The target is PilT protein domain protein, from a candidate phylum of Bacteria, and the binder is a 90-residue minibinder.

Target sequence: MIRVVLDTNVLITAFKDEYSYQKQIIDEAIKGNIQAFANNQTLRENSFILKKLIHDTEYQKELDRFLRQVNIVQNKRKVHIVSDPEDNKILESALEAKADYLITEDKALLELKKVSGVKIVEPADFWVGYQESTGNDPWKKWVSFVAGDRNGKN

Starting binder sequence: MEIEPREYKPGEKAPDLKDLAVNGELQVMEEEDYKIEYVELEEGESIIRFYVREGGKFVPVVDLRAKVESLLDAKKLISKIFMYVEKYFQ

A model of the two together, with the target as the first chain:
């Protein structure tokens, strides 16, 4: 099962934009198809921020489901790979979790590409690769849509 | 999303995409029941052409002109489109 750490902005986007790659990733974590990891401090800060931003009752229920699925790690070592201390904390969590992916839009993290087996990717890159590996290839879905229904594009 | 579709009618011939490519390169992905052609144009635009197999041969169905700079970016765009399509029809 794929192991991931999600940057805070990925979580914010997931619970604010239902048409986002971030939302798709979070939905898979809620279903238990992806293992999400976070440290306890980061998780509490994210939960606090998200609860202030989310007013829709159904989205609040989804946040609670995600928080129940998240696996807690304890950061046992400090890293100083990038300049932003908060980015180093997320990287520490990814390393401690032995994550397959760190999913972020932060350019400084993305430029690292890979650290100690952790691949650092944008949400879109992760999601499209996940669709390919799980039989939901976007090309095939599009072709089936246009071939099976030729009464126009939606 | 900035997408300009151009649909092909049955039997309609499509112009050769390689002649339009700014770098002279045509990328082709072929599967059993579909084919995709991709070329880059000027100013960050590209054309993605979709073919389906009909009567034992691939026929063009639609070209998408969009501001994407790679086949991977085009795939991301299609993935995003289906987020809207699936929610609209569900």
């Amino acid at each position: 099962m794929i192991r991931v750490v999600l940057d805070t902005n990925v979580l914010i986007t997931a619970f604010k934009d239902e048409y986002s790659y971030q939302k798709q990733i979070i939905d898979e974590a809620i279903k238990g198809n992806i293992q999400a990891f976070a440290n306890n401090q980061t998780l509490r800060e994210n939960s606090f921020i998200l609860k202030k931003l989310i007013h829709d009752t159904e989205y609040q229920k989804e946040l609670d489901r995600f928080l129940r699925q998240v696996n807690i790690v304890q950061n046992k070592r400090k890293v100083h790979i990038v300049s932003d201390p908060e980015d180093n904390k997320i990287l520490e969590s990814a390393l401690e979790a032995k994550a397959d992916y760190l999913i972020t839009e932060d350019k400084a993290l993305l430029e690292l590409k890979k650290v100690s087996g952790v691949k650092i990717v944008e949400p879109a890159d992760f999601w499209v690769g996940y669709q390919e590996s799980t039989g939901n290839d976007p090309w095939k879905k599009w072709v089936s849509f246009v071939a099976g229904d030729r009464n126009g594009k939606n | 999303m900035e997408i300009e579709p151009r649909e092909y009618k049955p039997g309609e011939k499509a112009p050769d995409l390689k002649d339009l490519a700014v770098n002279g390169e045509l990328q082709v992905m072929e599967e059993e029941d579909y084919k995709i052609e991709y070329v880059e144009l000027e100013e960050g635009e590209s054309i993605i052409r979709f073919y389906v197999r009909e009567g034992g041969k691939f026929v063009p169905v639609v070209d998408l002109r969009a501001k994407v700079e790679s086949l991977l970016d085009a795939k991301k765009l299609i993935s995003k489109i289906f987020m809207y399509v699936e929610k609209y029809f569900q």

Every structure and every effect on binding described here comes from a structure prediction model's scoring of the interface; nothing was measured in a lab.

## Step 1: I78L

What happens when Ile78, on the binder's helix, becomes leucine? I78L is predicted to be damaging. Ile78 sits against the target's Pro138, Trp139 and Trp142. Leu78 still reaches both tryptophans but loses Pro138. The two side chains are equally large and greasy, so the difference probably lies in their shape: leucine branches at a different point and seems to suit this pocket less well.

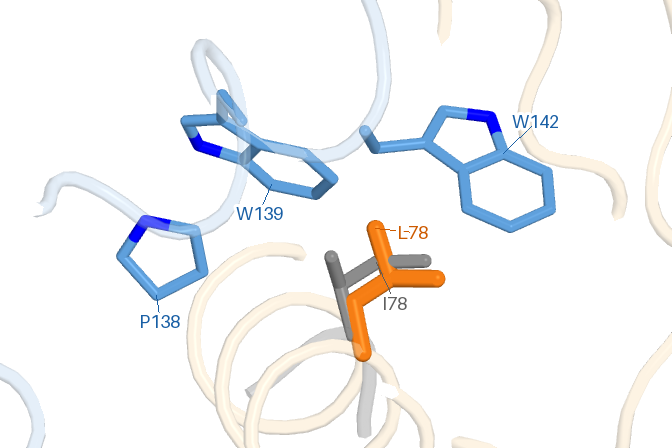
Close-up of I78L, with the old side chain in gray, the new one in orange and the target's Pro138, Trp139 and Trp142 in blue. The close-ups each come from a single predicted structure, whose polar contacts are dashed; the text counts only contacts that most of the models share.

## Step 2: Y84I

Tyr84, further along the same helix, lies against the target's Tyr19. Can an aliphatic side chain do its job? With Y84I, the change is computed to be unfavorable. Ile84 still touches Tyr19, so the contact survives in name. What goes is the aromatic ring, and a ring is probably the better partner for another ring.

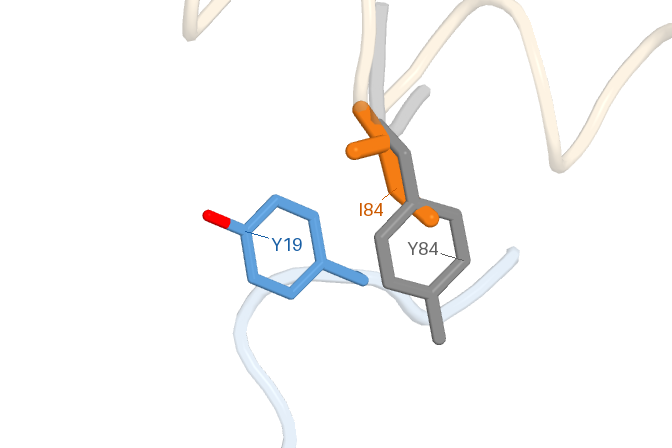
Close-up of Y84I beside the target's Tyr19.

## Step 3: L77Q

Does a polar side chain work at position 77, a helix residue that only grazes the target's Tyr21? The mutation L77Q is predicted to be damaging. Gln77 is just as marginal to the interface as Leu77 was. Elsewhere, the binder's Tyr34 gains a hydrogen bond to the target's Asp137, and Ala74 moves up against Trp139. Neither gain rescues the design, and the contacts don't explain the loss.

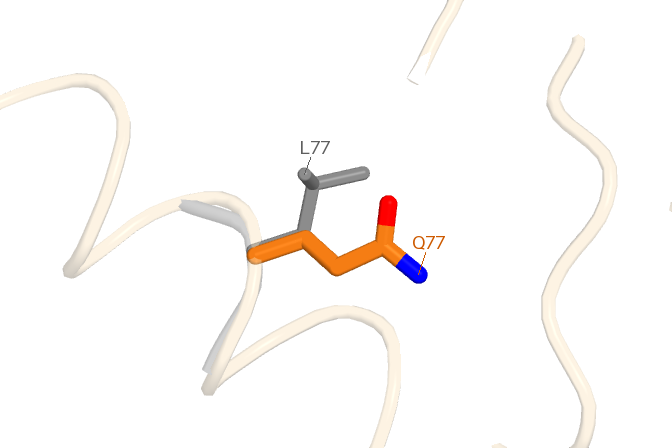
Close-up of L77Q, where no target residue is close enough to be drawn.

## Step 4: F50Y

Phe50 lies on a strand of the binder and rests on the target's Trp139 and Trp142. What does one added hydroxyl do there? F50Y is computed to be strongly unfavorable. The model no longer places the binder with confidence, so there are no new contacts to read. Tyrosine keeps the ring but adds a polar group, which is probably unwelcome among these large aromatic neighbors.

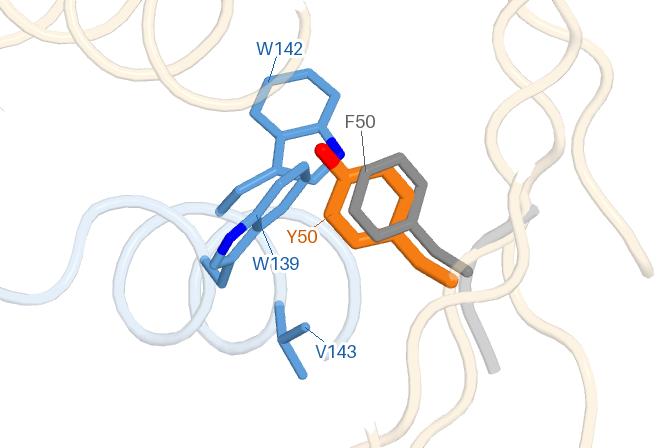
Close-up of F50Y with the target's Trp139, Trp142 and Val143.

## Step 5: I78P

Back at position 78, how does proline fare in place of isoleucine? The mutation I78P is predicted to be severely damaging. Pro78 has no lasting contact with the target, and the whole pose moves. The binder's Val85 and Phe89 now meet Trp142, but Leu64 loses that same tryptophan, Leu71 loses Trp139 and Tyr34 loses Lys140. Proline fits poorly inside a helix, which is the likely root of the trouble.

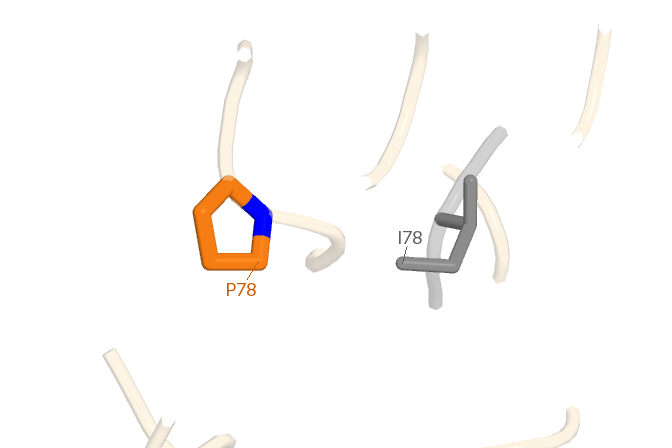
Close-up of I78P, with the old binder laid onto the new pose and no target residue close enough to be drawn.

## Step 6: M83S

Met83 reaches four target residues from the helix: Tyr19, Ser20, Tyr21 and Gln24. Could a small polar residue serve instead? For M83S, the answer is a computed unfavorable effect. The side chain of Ser83 forms a hydrogen bond to the backbone of Tyr19, but all of methionine's packing is gone. The binder's Lys80 also loses its own hydrogen bond to the Tyr19 backbone. Serine is probably too short to cover the surface that methionine covered.

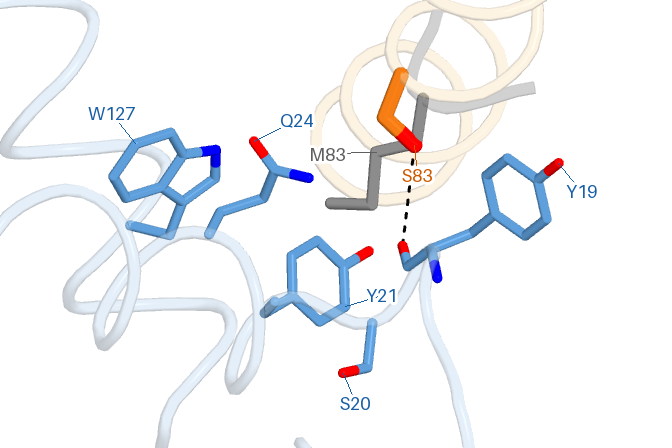
Close-up of M83S with the target's Tyr19, Ser20, Tyr21, Gln24 and Trp127.

## Step 7: F82P

What if Phe82, which nestles against the target's Lys141, Trp142 and Phe145, becomes proline? F82P is predicted to be severely damaging. No trustworthy placement of the binder remains, so the fate of those three contacts can't be read. As at position 78, a proline in mid-helix is the likely cause.

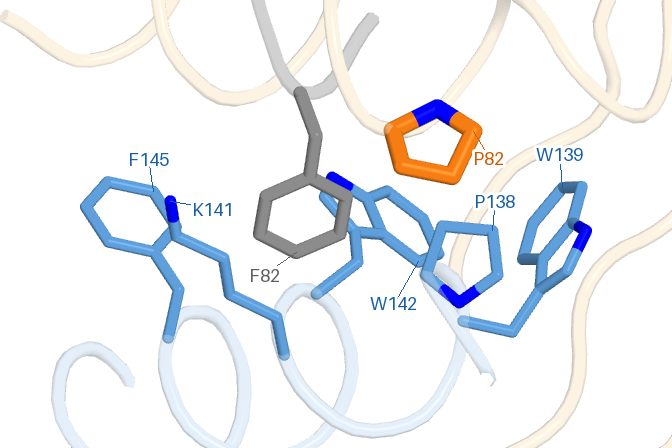
Close-up of F82P with the target's Pro138, Trp139, Lys141, Trp142 and Phe145.

## Step 8: I78V

Valine branches just as isoleucine does but is slightly smaller. Is it an adequate stand-in at position 78? The mutation I78V is computed to be unfavorable, even though Val78 keeps Pro138, Trp139 and Trp142, the same three target residues. Valine probably fills the space less fully. Since Pro138 stays in contact here, losing it can't be the only way to do harm at this position.

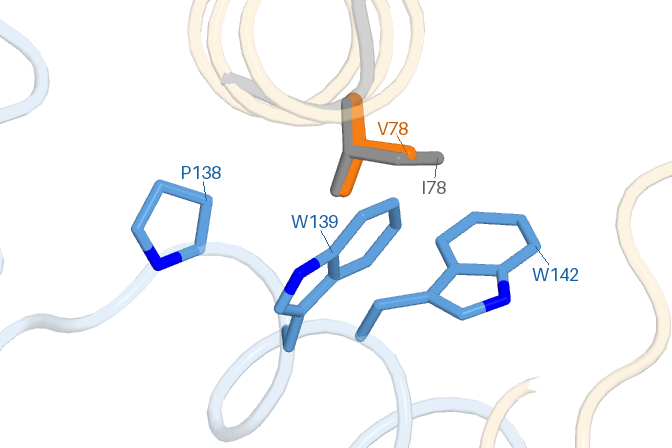
Close-up of I78V with the target's Pro138, Trp139 and Trp142.

## Step 9: L72E

Leu72 sits near the start of the helix and makes only marginal contact with the target's Asp125. Does a negative charge matter there? L72E is predicted to be tolerated, with essentially no change. Glu72 has no lasting contact with the target. Two negative charges repel, so it probably stays clear of Asp125, and little was at stake to begin with. The current lead keeps its leucine.

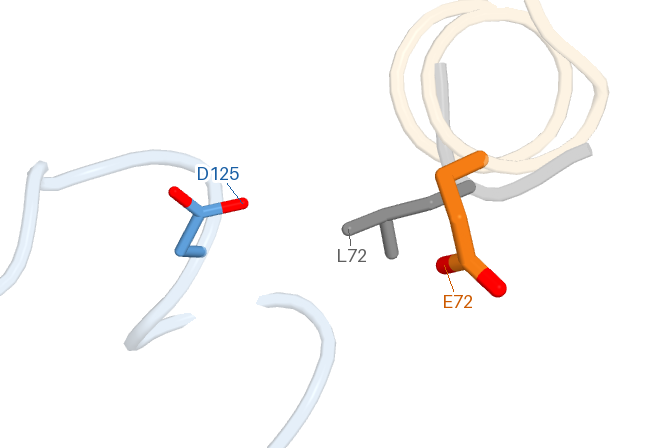
Close-up of L72E with the target's Asp125.

## Step 10: K80R

Lys80 uses its side chain to hydrogen-bond the backbone of the target's Tyr19, and it also lies against Tyr21. Does arginine do the same work? K80R is computed to be neutral. Arg80 keeps both interactions, adds a salt bridge with the target's Asp17 and packs on Tyr19 as well. On paper that is a richer set of contacts, yet the prediction doesn't improve, and the contacts don't say why. Lysine stays in the lead.

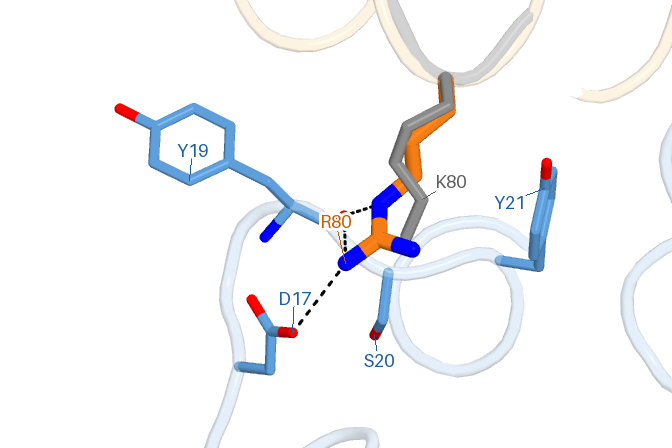
Close-up of K80R with the target's Asp17, Tyr19, Ser20 and Tyr21.

## Step 11: K80S

And if the long, charged side chain at position 80 is cut down to serine? The mutation K80S is predicted to be damaging. Ser80 still touches Tyr21, but the hydrogen bond to the Tyr19 backbone is gone. Serine is probably too short to reach it, whereas lysine and arginine both can.

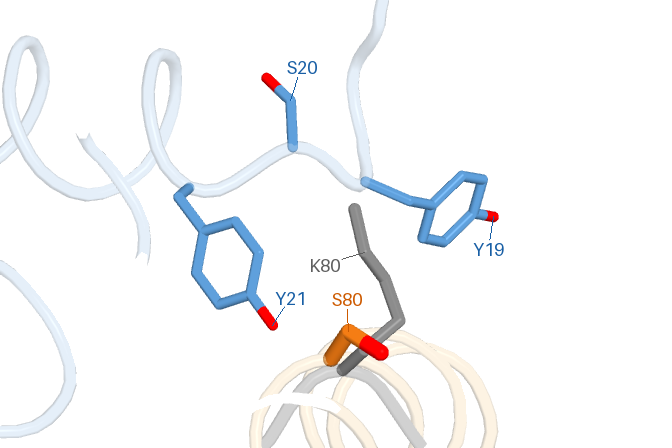
Close-up of K80S with the target's Tyr19, Ser20 and Tyr21.

## Step 12: Y84N

Position 84 comes up again, this time with a small polar residue. Can asparagine replace the tyrosine that faces the target's Tyr19? Y84N is computed to be strongly unfavorable, and the model loses confidence in where the binder sits. Asparagine has neither the ring nor the greasy bulk of tyrosine. Isoleucine, which keeps some of that bulk, did less harm, so both features probably count.

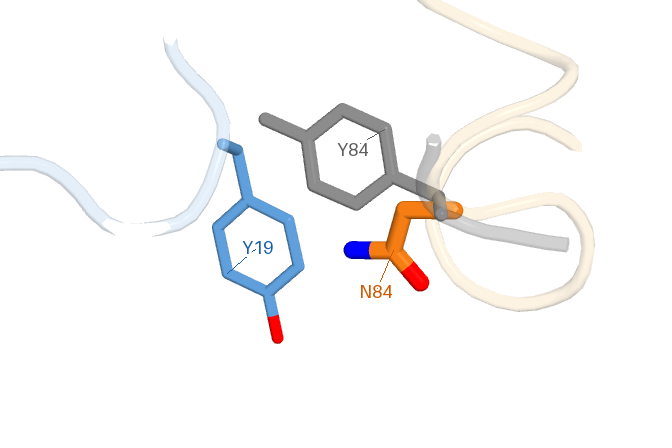
Close-up of Y84N with the target's Tyr19.

## Step 13: D19E

Does a mutation away from the interface register at all? Asp19 is in a loop of the binder with no lasting contact to the target, and D19E leaves it that way. The swap is predicted to be tolerated, with no real change. The charge is the same and the side chain only a little longer, so this is unsurprising. The lead is still the starting design.

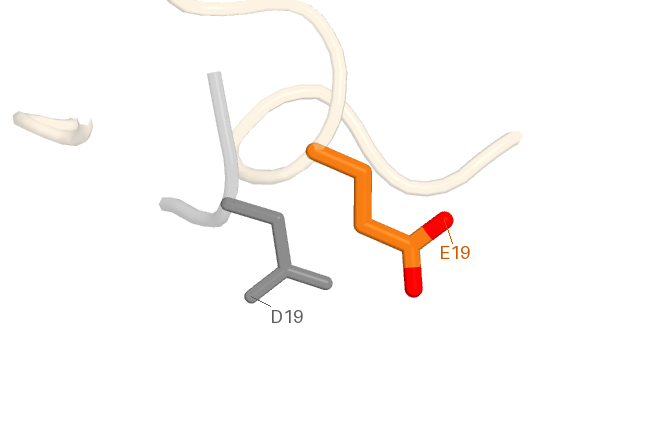
Close-up of D19E, where no target residue is close enough to be drawn.

## Step 14: F82M

Position 82 returns, now with a flexible, non-aromatic side chain. Can methionine take over from phenylalanine? F82M is predicted to be highly advantageous, and it becomes the current lead. Met82 touches the same target residues as Phe82 did: Lys141, Trp142 and Phe145. The neighboring Met83 even loses its contact with Tyr19. The contact list therefore doesn't account for so large a gain; it shows only that an aromatic ring isn't required here.

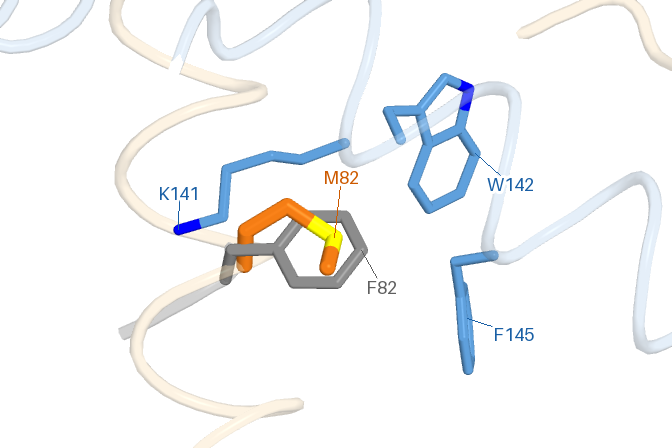
Close-up of F82M with the target's Lys141, Trp142 and Phe145.

## Step 15: I48L

With F82M in place, Ile48 on a binder strand has no steady contact with the target. Does leucine make better use of the spot? I48L is computed to be neutral. Leu48 does pack on Trp139, while the binder's Asp33 forms a salt bridge with Lys140 and Val62 meets Val146. Extra contacts don't always bring a better prediction, and nothing in them explains why these fail to. The lead keeps Ile48.

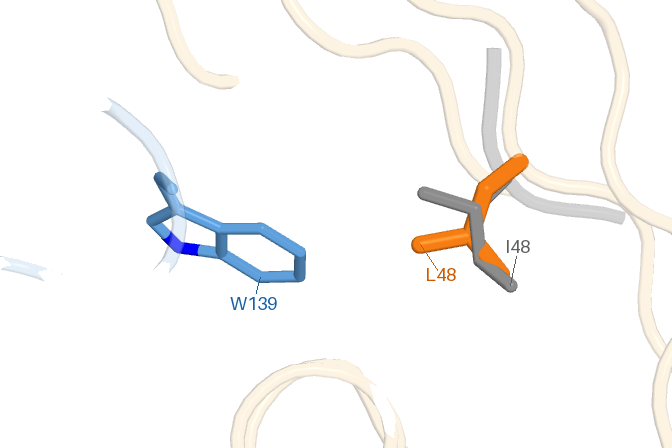
Close-up of I48L with the target's Trp139.

## Step 16: A74L

Ala74, on the helix, just grazes the target's Trp139. What does a larger greasy side chain do there, on top of F82M? A74L is predicted to be advantageous, and it joins F82M in the lead. Leu74 itself has no steady contact with the target. Instead, the pose shifts: the binder's Met29 and Ile36 now pack on Trp142, and Leu72 on Val128. Met29 and Tyr34 give up Trp139, and the binder's Glu7 no longer sits near the like-charged Asp149. The benefit is probably indirect, through this rearrangement.

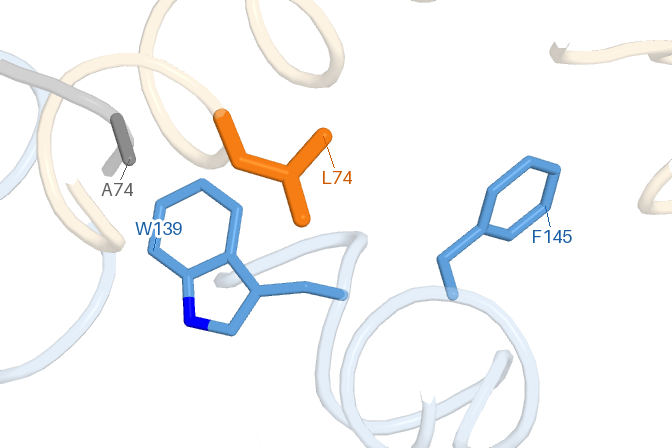
Close-up of A74L with the target's Trp139 and Phe145.

## The finished design

The best design overall is the starting sequence plus F82M and A74L. It is predicted to bind far better than the start, through a confidently modelled interface.

Final binder sequence: MEIEPREYKPGEKAPDLKDLAVNGELQVMEEEDYKIEYVELEEGESIIRFYVREGGKFVPVVDLRAKVESLLDLKKLISKIMMYVEKYFQ

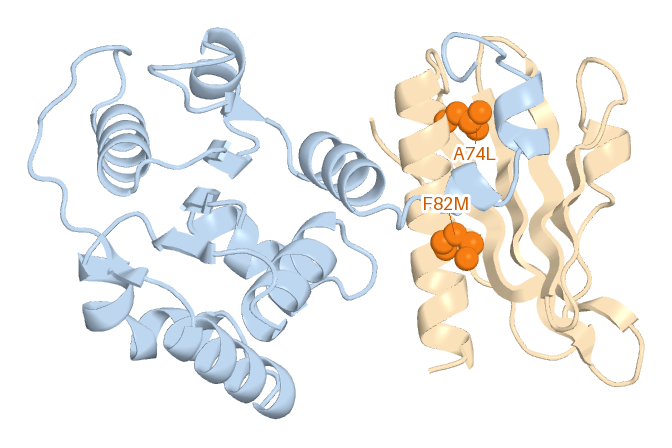
The whole final complex, with the target in pale blue, the binder in pale orange and the side chains that differ from the start as orange spheres.

## What this target wants from a binder

The predictions favor a helix that lays greasy side chains against the target's Pro138, Trp139 and Trp142 and polar or aromatic ones near Tyr19 and Tyr21.

At position 78, isoleucine is the best residue tried: leucine, valine and proline all do worse. Position 82 favors methionine over phenylalanine, though the reason is unclear. Position 83 wants methionine's length rather than serine. Position 84 wants tyrosine against the target's Tyr19. Position 80 needs a long, positively charged side chain that reaches the Tyr19 backbone, and lysine and arginine serve equally well. On the strands, Phe50 should stay free of an added hydroxyl.

Lys75 and Lys76 form salt bridges with the target's Glu132 and Asp125 in the final model. That pairing of charges makes sense, but neither lysine was varied, so their importance is untested. Leucine at position 74 helps, seemingly by shifting the pose. Glutamate was tolerated at position 72 before that shift, but Leu72 now packs on Val128, so the tolerance may no longer hold.

The things to avoid are proline within the helix, short polar residues at positions 80, 83 and 84, and glutamine at position 77, even though that residue hardly meets the target. A longer list of contacts is also no guarantee: K80R and I48L both added some without any predicted gain.